The target was a DUF1801 domain-containing protein from Bacteroidota.

Target sequence: MRNDTLFSTVEAYWAAQPSQTLPRLLELRAFILEVAPQAEERINYNIPAYALVPGGKRDQQILIAGYARHVGFYPSPAVISHFAQELAGYEQGKGSVQFSIQDALPRDLILRMVRYRMERLEKEGK

Starting nanobody, numbered sequentially along the chain: QVQLVESGGGLVQAGGSLRLSCAASRRTDNILFMAWFRQAPGKEREFVAKIYPAGGGTTYGDSVKGRFTISRDKGKNTVYLQMDSLKPEDTAVYYCAADSLDYGDSSGEDIKYWGQGTQVTVSS

Structure prediction before any mutation:
Amino acid sequence: MRNDTLFSTVEAYWAAQPSQTLPRLLELRAFILEVAPQAEERINYNIPAYALVPGGKRDQQILIAGYARHVGFYPSPAVISHFAQELAGYEQGKGSVQFSIQDALPRDLILRMVRYRMERLEKEGK
Amino acid sequence: QVQLVESGGGLVQAGGSLRLSCAASRRTDNILFMAWFRQAPGKEREFVAKIYPAGGGTTYGDSVKGRFTISRDKGKNTVYLQMDSLKPEDTAVYYCAADSLDYGDSSGEDIKYWGQGTQVTVSS
């Protein structure tokens, strides 16, 4: 699918993902919603975003993206920093980590990262 | 924090072309949004073009659509603005803009990272 497409819905985004990547991306989505079933799903920055509080903006969102051979998980810089040792084997940015589609997703680690993000938002006043 | 450095500005005759570059100083930032804005003397800053590196997609201001092209270098955190069919009205200081996951963008009003700008002057 062309990467110049602007997506208005997550359904359109799923339809545009490589067939080899989509299952892992949907699995990552499922882990986020397992911890945060009330999250508001939308498109932000042309990728799926999960607002962890009602009406939450970028600073209150977790984002995910599909690529040809990996999925991107964007839980925030604070989460990446907190889990830095456990993430050392993964390609990462300041606020992101990549998971290869050739490997199983690290379920327990991802769930803990989402829980940590939710706990931080609660402490920051809501 | 991200530092943005623009280059490629200059003086060009109407009908000519220029290519602007914006390099981000830190490769480790996962930049989800990069854009070009411009400001002519006495005018408000105007949106020119944007790109979403992770999700794909580009958008252009109406005054430049069809003449300007935004693109990126996949191996670097570098964004380009190819400006063709330049007009005197395109004369402005051109600014690169970017965000990071550290900052909110609740309405586009809170762009956190701006370059210093590069002058483009189009003579008739």

All structures and effects on binding described here were inferred by computation, not observed in experiments.

Versus the starting design, the first parent, the variant with p.Tyr52Asn and p.Leu101Gly was predicted to be the weaker binder. The binder's Tyr52, in CDR2, had rested against target Leu6, Tyr45 and Asn46, while its Leu101, in CDR3, lay against target Tyr74 and Gly95. The variant could not be placed reliably on the target. Both substitutions removed nonpolar surface, so either could have been responsible, and the parent was retained.

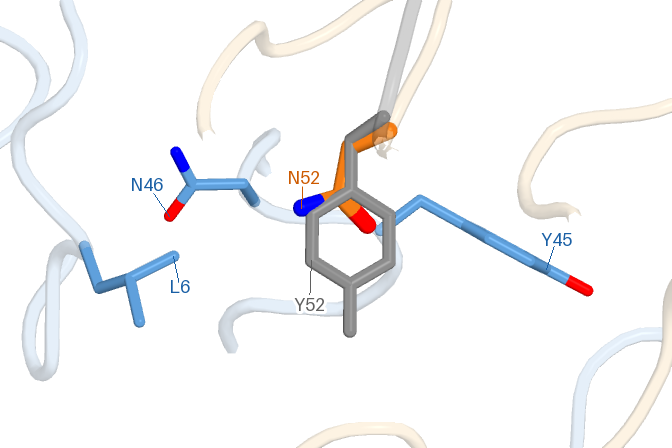
Close-up of p.Tyr52Asn with the old side chain in gray, the new one in orange, and target Leu6, Tyr45 and Asn46 in blue. Throughout, dashed lines are the polar contacts of just the one model drawn; some don't hold up in repeat predictions, and the text doesn't count them.

As a variant of the parent, p.Asn30Asp was a stronger binder in the prediction. In CDR1, Asn30 had hydrogen-bonded to target Ser96. Aspartate instead sat against Gly93 and bonded to the backbone of Lys94 and Gly95 in the same target loop, and the binder's Arg26 gained contact with Lys94. A carboxylate is a good acceptor for backbone NH groups, and the nearby lysine may also have favored its charge. This variant became the parent.

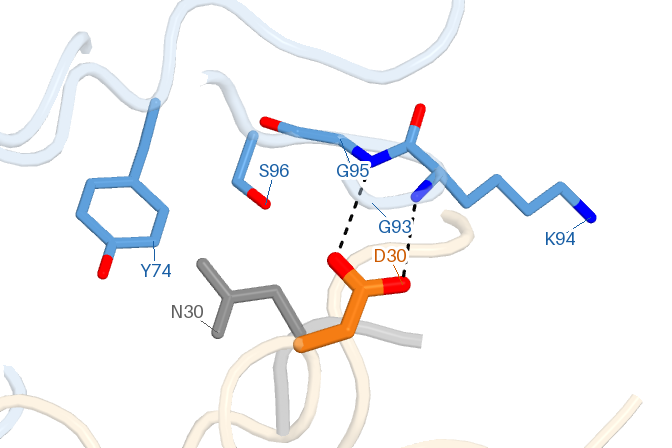
Close-up of p.Asn30Asp with target Tyr74, Gly93, Lys94, Gly95 and Ser96.

Next came p.Tyr52Ser with p.Thr58Tyr, predicted to bind far more loosely than the parent. Serine was too small to reproduce the ring's contacts with target Leu6, Tyr45 and Asn46, while the new tyrosine added bulk where the binder's Thr58 had only grazed target Asp4 and Leu6. No dependable binding arrangement emerged to distinguish these explanations, and both substitutions were dropped.

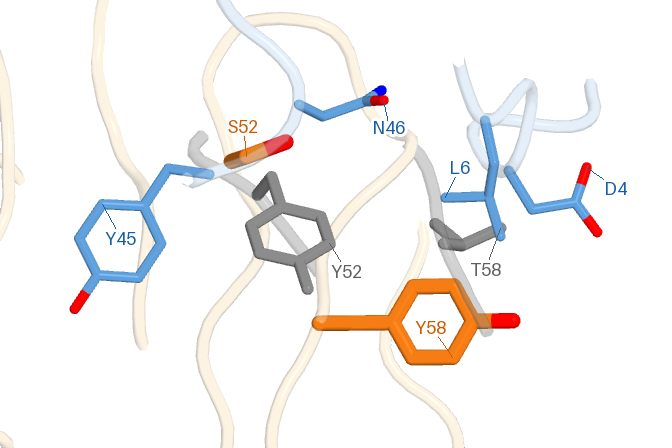
Close-up of p.Tyr52Ser and p.Thr58Tyr with target Asp4, Leu6, Tyr45 and Asn46.

Versus the parent, the variant with p.Asp30Gln and p.Ala54Trp was expected to be much the weaker binder. Its position on the target was uncertain. Glutamine was longer than Asp30 and uncharged, which may have spoiled the bonds to the backbone of target Lys94 and Gly95. In CDR2, tryptophan may have been too large for the space where Ala54 met target Ile47. Neither was kept.

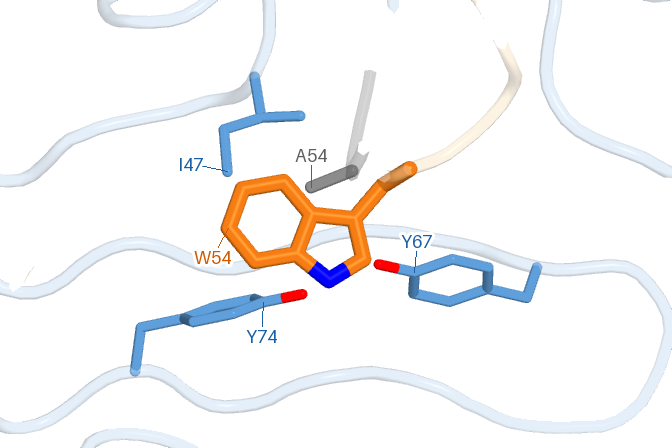
Close-up of p.Ala54Trp, laid onto the parent's pose, with target Ile47, Tyr67 and Tyr74.

Combining p.Tyr52Ile with p.Gly104Asn gave a far weaker predicted binder, with no trustworthy model of the complex. Isoleucine kept position 52 hydrophobic, but its branched shape may have been a poor substitute for a flat ring against target Leu6, Tyr45 and Asn46. The binder's Gly104 had only brushed target Arg58 and Asp59, although replacing a glycine can also restrict how a loop bends. The parent stayed.

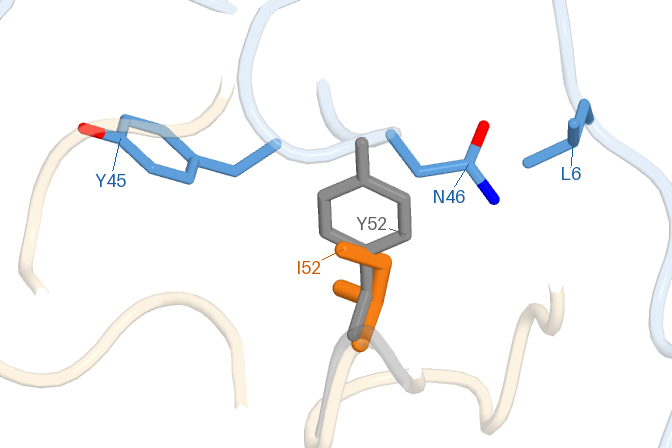
Close-up of p.Tyr52Ile, laid onto the parent's pose, with target Leu6, Tyr45 and Asn46.

The pairing of p.Tyr52His and p.Gly108Tyr was computed to be much looser than the parent. Histidine offered target Leu6, Tyr45 and Asn46 a ring, but a smaller and more polar one. In CDR3, Gly108 had hydrogen-bonded through its backbone to target Tyr45, a close approach that a bulky side chain might have obstructed. The variant found no convincing placement and was discarded, leaving the cause unresolved.

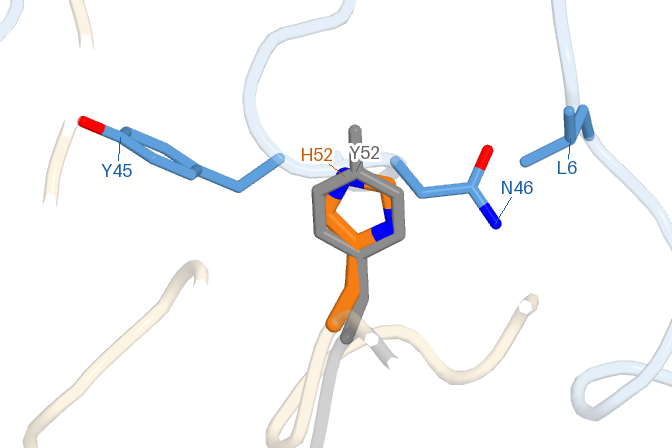
Close-up of p.Tyr52His with target Leu6, Tyr45 and Asn46.

Versus the parent, the variant with p.Phe33Glu and p.Ala54Ile was predicted to be by far the stronger binder. In CDR1, Glu33 kept the contact that phenylalanine had made with target Tyr45. Ile54 still met target Ile47 and now reached Tyr74, plausibly covering more of the hydrophobic surface on these strands. Elsewhere, the binder's Tyr103 settled against target Arg58, while Arg26 lost its contact with target Lys94 and Asp30 its bond to that residue's backbone. Isoleucine made the more visible gain, but glutamate might have helped through its charge, so neither could take sole credit. Both were carried forward.

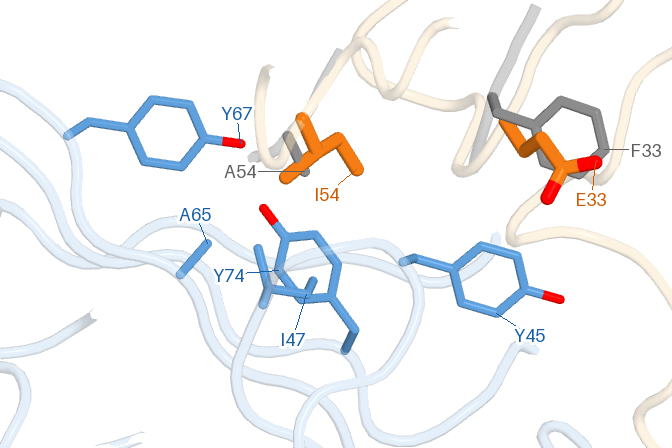
Close-up of p.Ala54Ile and p.Phe33Glu with target Tyr45, Ile47, Ala65, Tyr67 and Tyr74.

As a variant of this new parent, p.Gly56Leu with p.Asp105Asn was a much weaker binder in the model, and its docking was unreliable. The backbone of Gly56, in CDR2, had hydrogen-bonded to target Asn46, and leucine may have crowded that approach. In CDR3, asparagine removed the charge behind Asp105's salt bridge with target Arg120. Either change could have been costly, and neither was adopted.

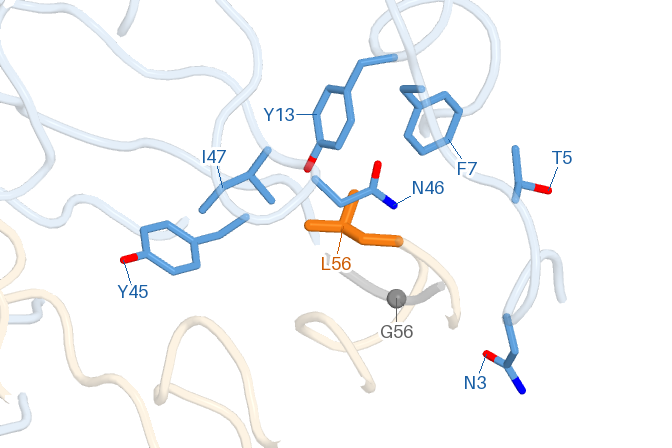
Close-up of p.Gly56Leu, laid onto the parent's pose, with target Asn3, Thr5, Phe7, Tyr13, Tyr45, Asn46 and Ile47.

The CDR2 substitutions p.Pro53Trp and p.Gly55Arg together were predicted to bind more tightly than the parent. Position 53 made no lasting target contact as either residue. Arg55 gave up glycine's backbone bond to target Asn46 but stretched out to Met1, Phe7 and Tyr13, where its long chain and flat, charged tip could have suited the aromatic rings. In CDR1, Thr28 gained a backbone-to-backbone bond with target Lys94, and Asp30 gained bonds to the backbone of Lys94 and Gly95. Arginine supplied the new direct contacts, though tryptophan might have helped shape the loop. Both entered the parent.

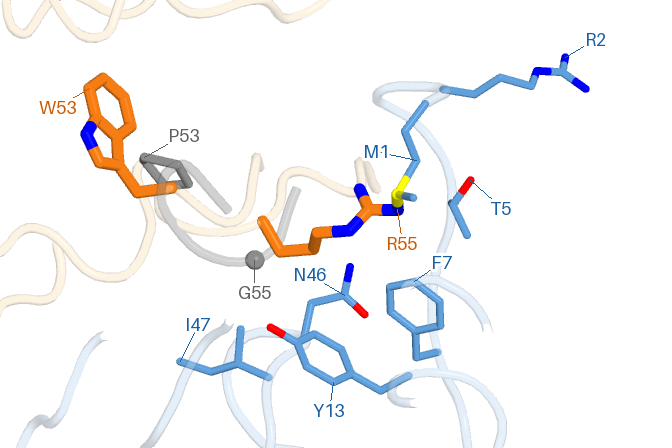
Close-up of p.Gly55Arg and p.Pro53Trp with target Met1, Arg2, Thr5, Phe7, Tyr13, Asn46 and Ile47.

Versus the parent, the CDR3 variant with p.Tyr103Gly and p.Lys112Asp was modelled as the stronger binder. Tyr103 had by then been lying against target Asp59 and Pro77, and glycine gave up those contacts. Lys112 had lacked a steady partner, whereas Asp112 formed a salt bridge with target Arg58. The binder's Ser106 and Ser107 also gained backbone hydrogen bonds to Arg58, and Glu109 met target Lys57, although the framework's Arg72 lost a bond to target Asn3. Added flexibility and negative charge may together have let CDR3 settle against this basic loop. Both substitutions were kept.

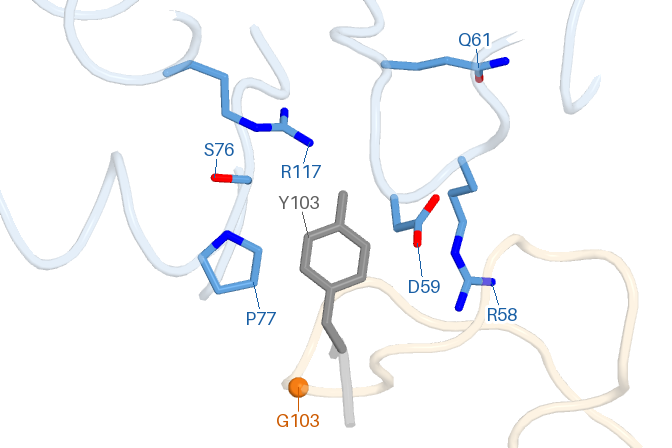
Close-up of p.Tyr103Gly with target Arg58, Asp59, Gln61, Ser76, Pro77 and Arg117.

With p.Leu32Asp and p.Leu101Val, the binder was expected to be far weaker, and no credible complex was obtained. In the parent, Leu32 of CDR1 had leaned on target Tyr45 and Arg58, and Leu101 on Arg58 and Tyr74. Aspartate put a charge where a nonpolar side chain had fitted, and valine shortened the reach of position 101. Despite the nearby arginine, this patch may have needed hydrophobic cover more than another acid. The parent was unchanged.

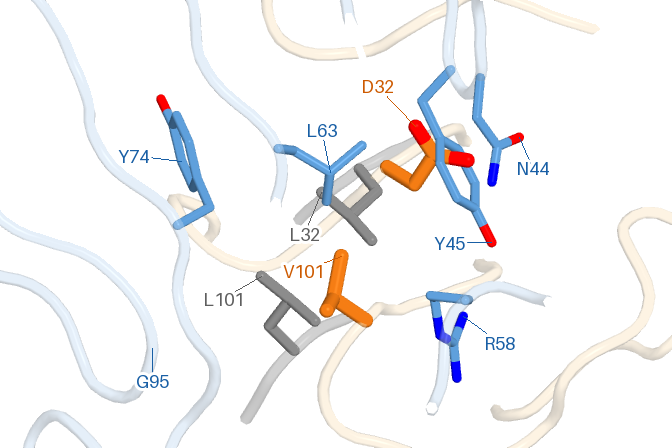
Close-up of p.Leu101Val and p.Leu32Asp, laid onto the parent's pose, with target Asn44, Tyr45, Arg58, Leu63, Tyr74 and Gly95.

The variant carrying p.Asp30Ser and p.Gly108Val was predicted to be much looser than the parent. Asp30 had nestled against target Gly93 and Gly95, bonding to the backbone from Lys94 to Ser96 and to the Ser96 side chain. Serine merely skimmed Lys94. Val108 lost glycine's faint contact with target Tyr45 and Arg58. The binder's Thr28 also lost its bond to target Lys94, and Ile54 and Asp99 their packing against Tyr67 and Tyr45, respectively. New contacts from binder Asp29, Ser100 and Leu101 apparently did not compensate. Losing the aspartate network was a plausible cause, though not an isolated one, and the variant was set aside.

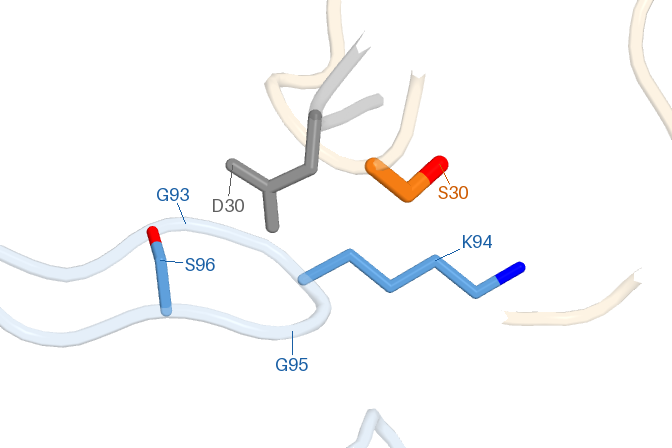
Close-up of p.Asp30Ser with target Gly93, Lys94, Gly95 and Ser96.

Versus the parent, p.Tyr52Arg alone was computed to be much the weaker binder. Arginine held none of tyrosine's contacts with target Leu6, Tyr45 and Asn46, and the nanobody adopted a different pose. This substitution isolated position 52 and, with the earlier replacements there, suggested that the site favored a large, uncharged aromatic ring. Tyr52 stayed.

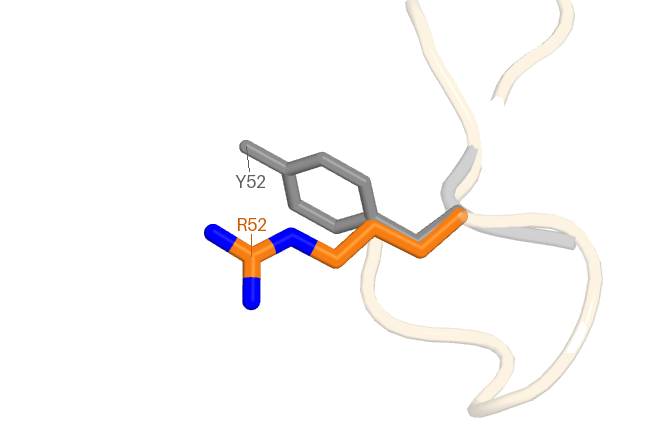
Close-up of p.Tyr52Arg with the old binder laid onto the new pose and no target residue close enough to be drawn.

As a variant of the parent, p.Ile54Ala with p.Asp112Glu was a far weaker predicted binder. Ile54 had touched target Ile47, Tyr67 and Tyr74, whereas alanine reached only Ile47. Glu112 preserved the salt bridge with target Arg58, but the binder's Ser106 and Ser107 lost their backbone bonds to that residue. Reduced packing could have mattered, as could a longer acid holding the arginine in a different position. Neither substitution was retained.

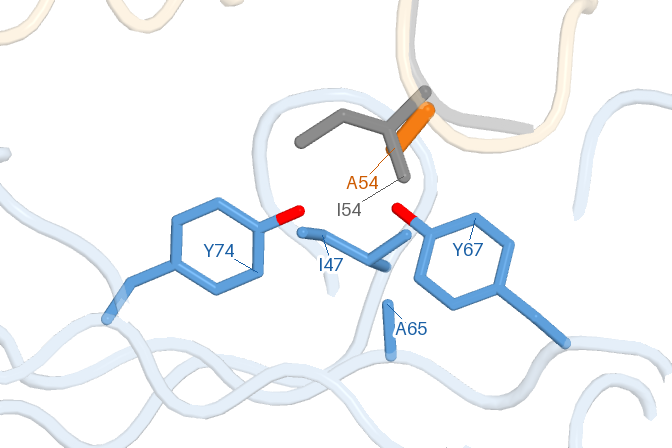
Close-up of p.Ile54Ala with target Ile47, Ala65, Tyr67 and Tyr74.

Pairing p.Ile54Ala with p.Ser107Thr gave predicted binding about the same as the parent's. Alanine here contacted target Ile47 and Tyr67, losing only Tyr74. Like serine, Thr107 lay against target Lys57 and bonded backbone to backbone with Arg58. Alanine at position 54 could therefore be tolerated, which pointed toward p.Asp112Glu as the main problem in the preceding variant, unless threonine had offset a loss here. The parent was retained.

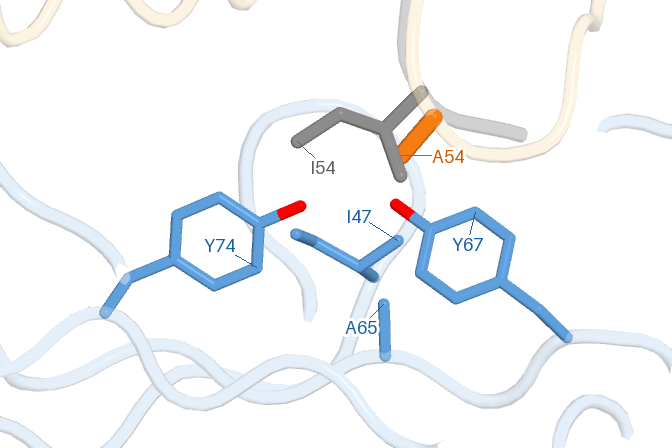
Close-up of p.Ile54Ala with target Ile47, Ala65, Tyr67 and Tyr74.

The best design overall carried p.Asn30Asp, p.Phe33Glu, p.Pro53Trp, p.Ala54Ile, p.Gly55Arg, p.Tyr103Gly and p.Lys112Asp. It was predicted to bind far better than the starting nanobody, with a confidently modelled interface.

Final sequence: QVQLVESGGGLVQAGGSLRLSCAASRRTDDILEMAWFRQAPGKEREFVAKIYWIRGGTTYGDSVKGRFTISRDKGKNTVYLQMDSLKPEDTAVYYCAADSLDGGDSSGEDIDYWGQGTQVTVSS

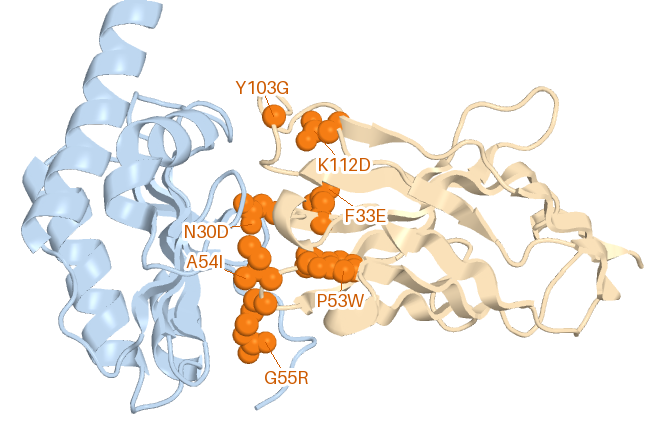
The whole final complex, with the target in pale blue, the binder in pale orange, and side chains that differ from the start as orange spheres.

For this target, the predictions favored a hydrophobic center with acidic groups on either side. At the center, the binder's Tyr52 covered target Leu6, Tyr45 and Asn46, and leucines at 32 and 101 lay across Tyr45, Arg58 and Tyr74. A modest nonpolar side chain at 54 suited the strand surface around target Ile47, with isoleucine reaching furthest and alanine tolerated in one setting. The binder's Arg55 extended the interface to target Phe7 and Tyr13, while Gly56 and Gly57 offered their backbones to Asn46 and Asn3.

On one side, the favored design used Asp30 to hold the target loop from Gly93 to Ser96. On the other, Asp99 and Asp112 paired with target Arg58, supported by backbone bonds from positions 106 and 107. Glu33, Trp53 and Gly103 arrived in favorable pairs, but their individual value remained unknown.

The predictions argued most directly against replacing Tyr52. With less certainty, because these substitutions came in pairs, they also disfavored exchanging Asp30 for a neutral residue, shrinking or charging the leucines, placing tryptophan at 54, adding bulk at Gly56 or Gly108, and lengthening Asp112 even with its charge preserved.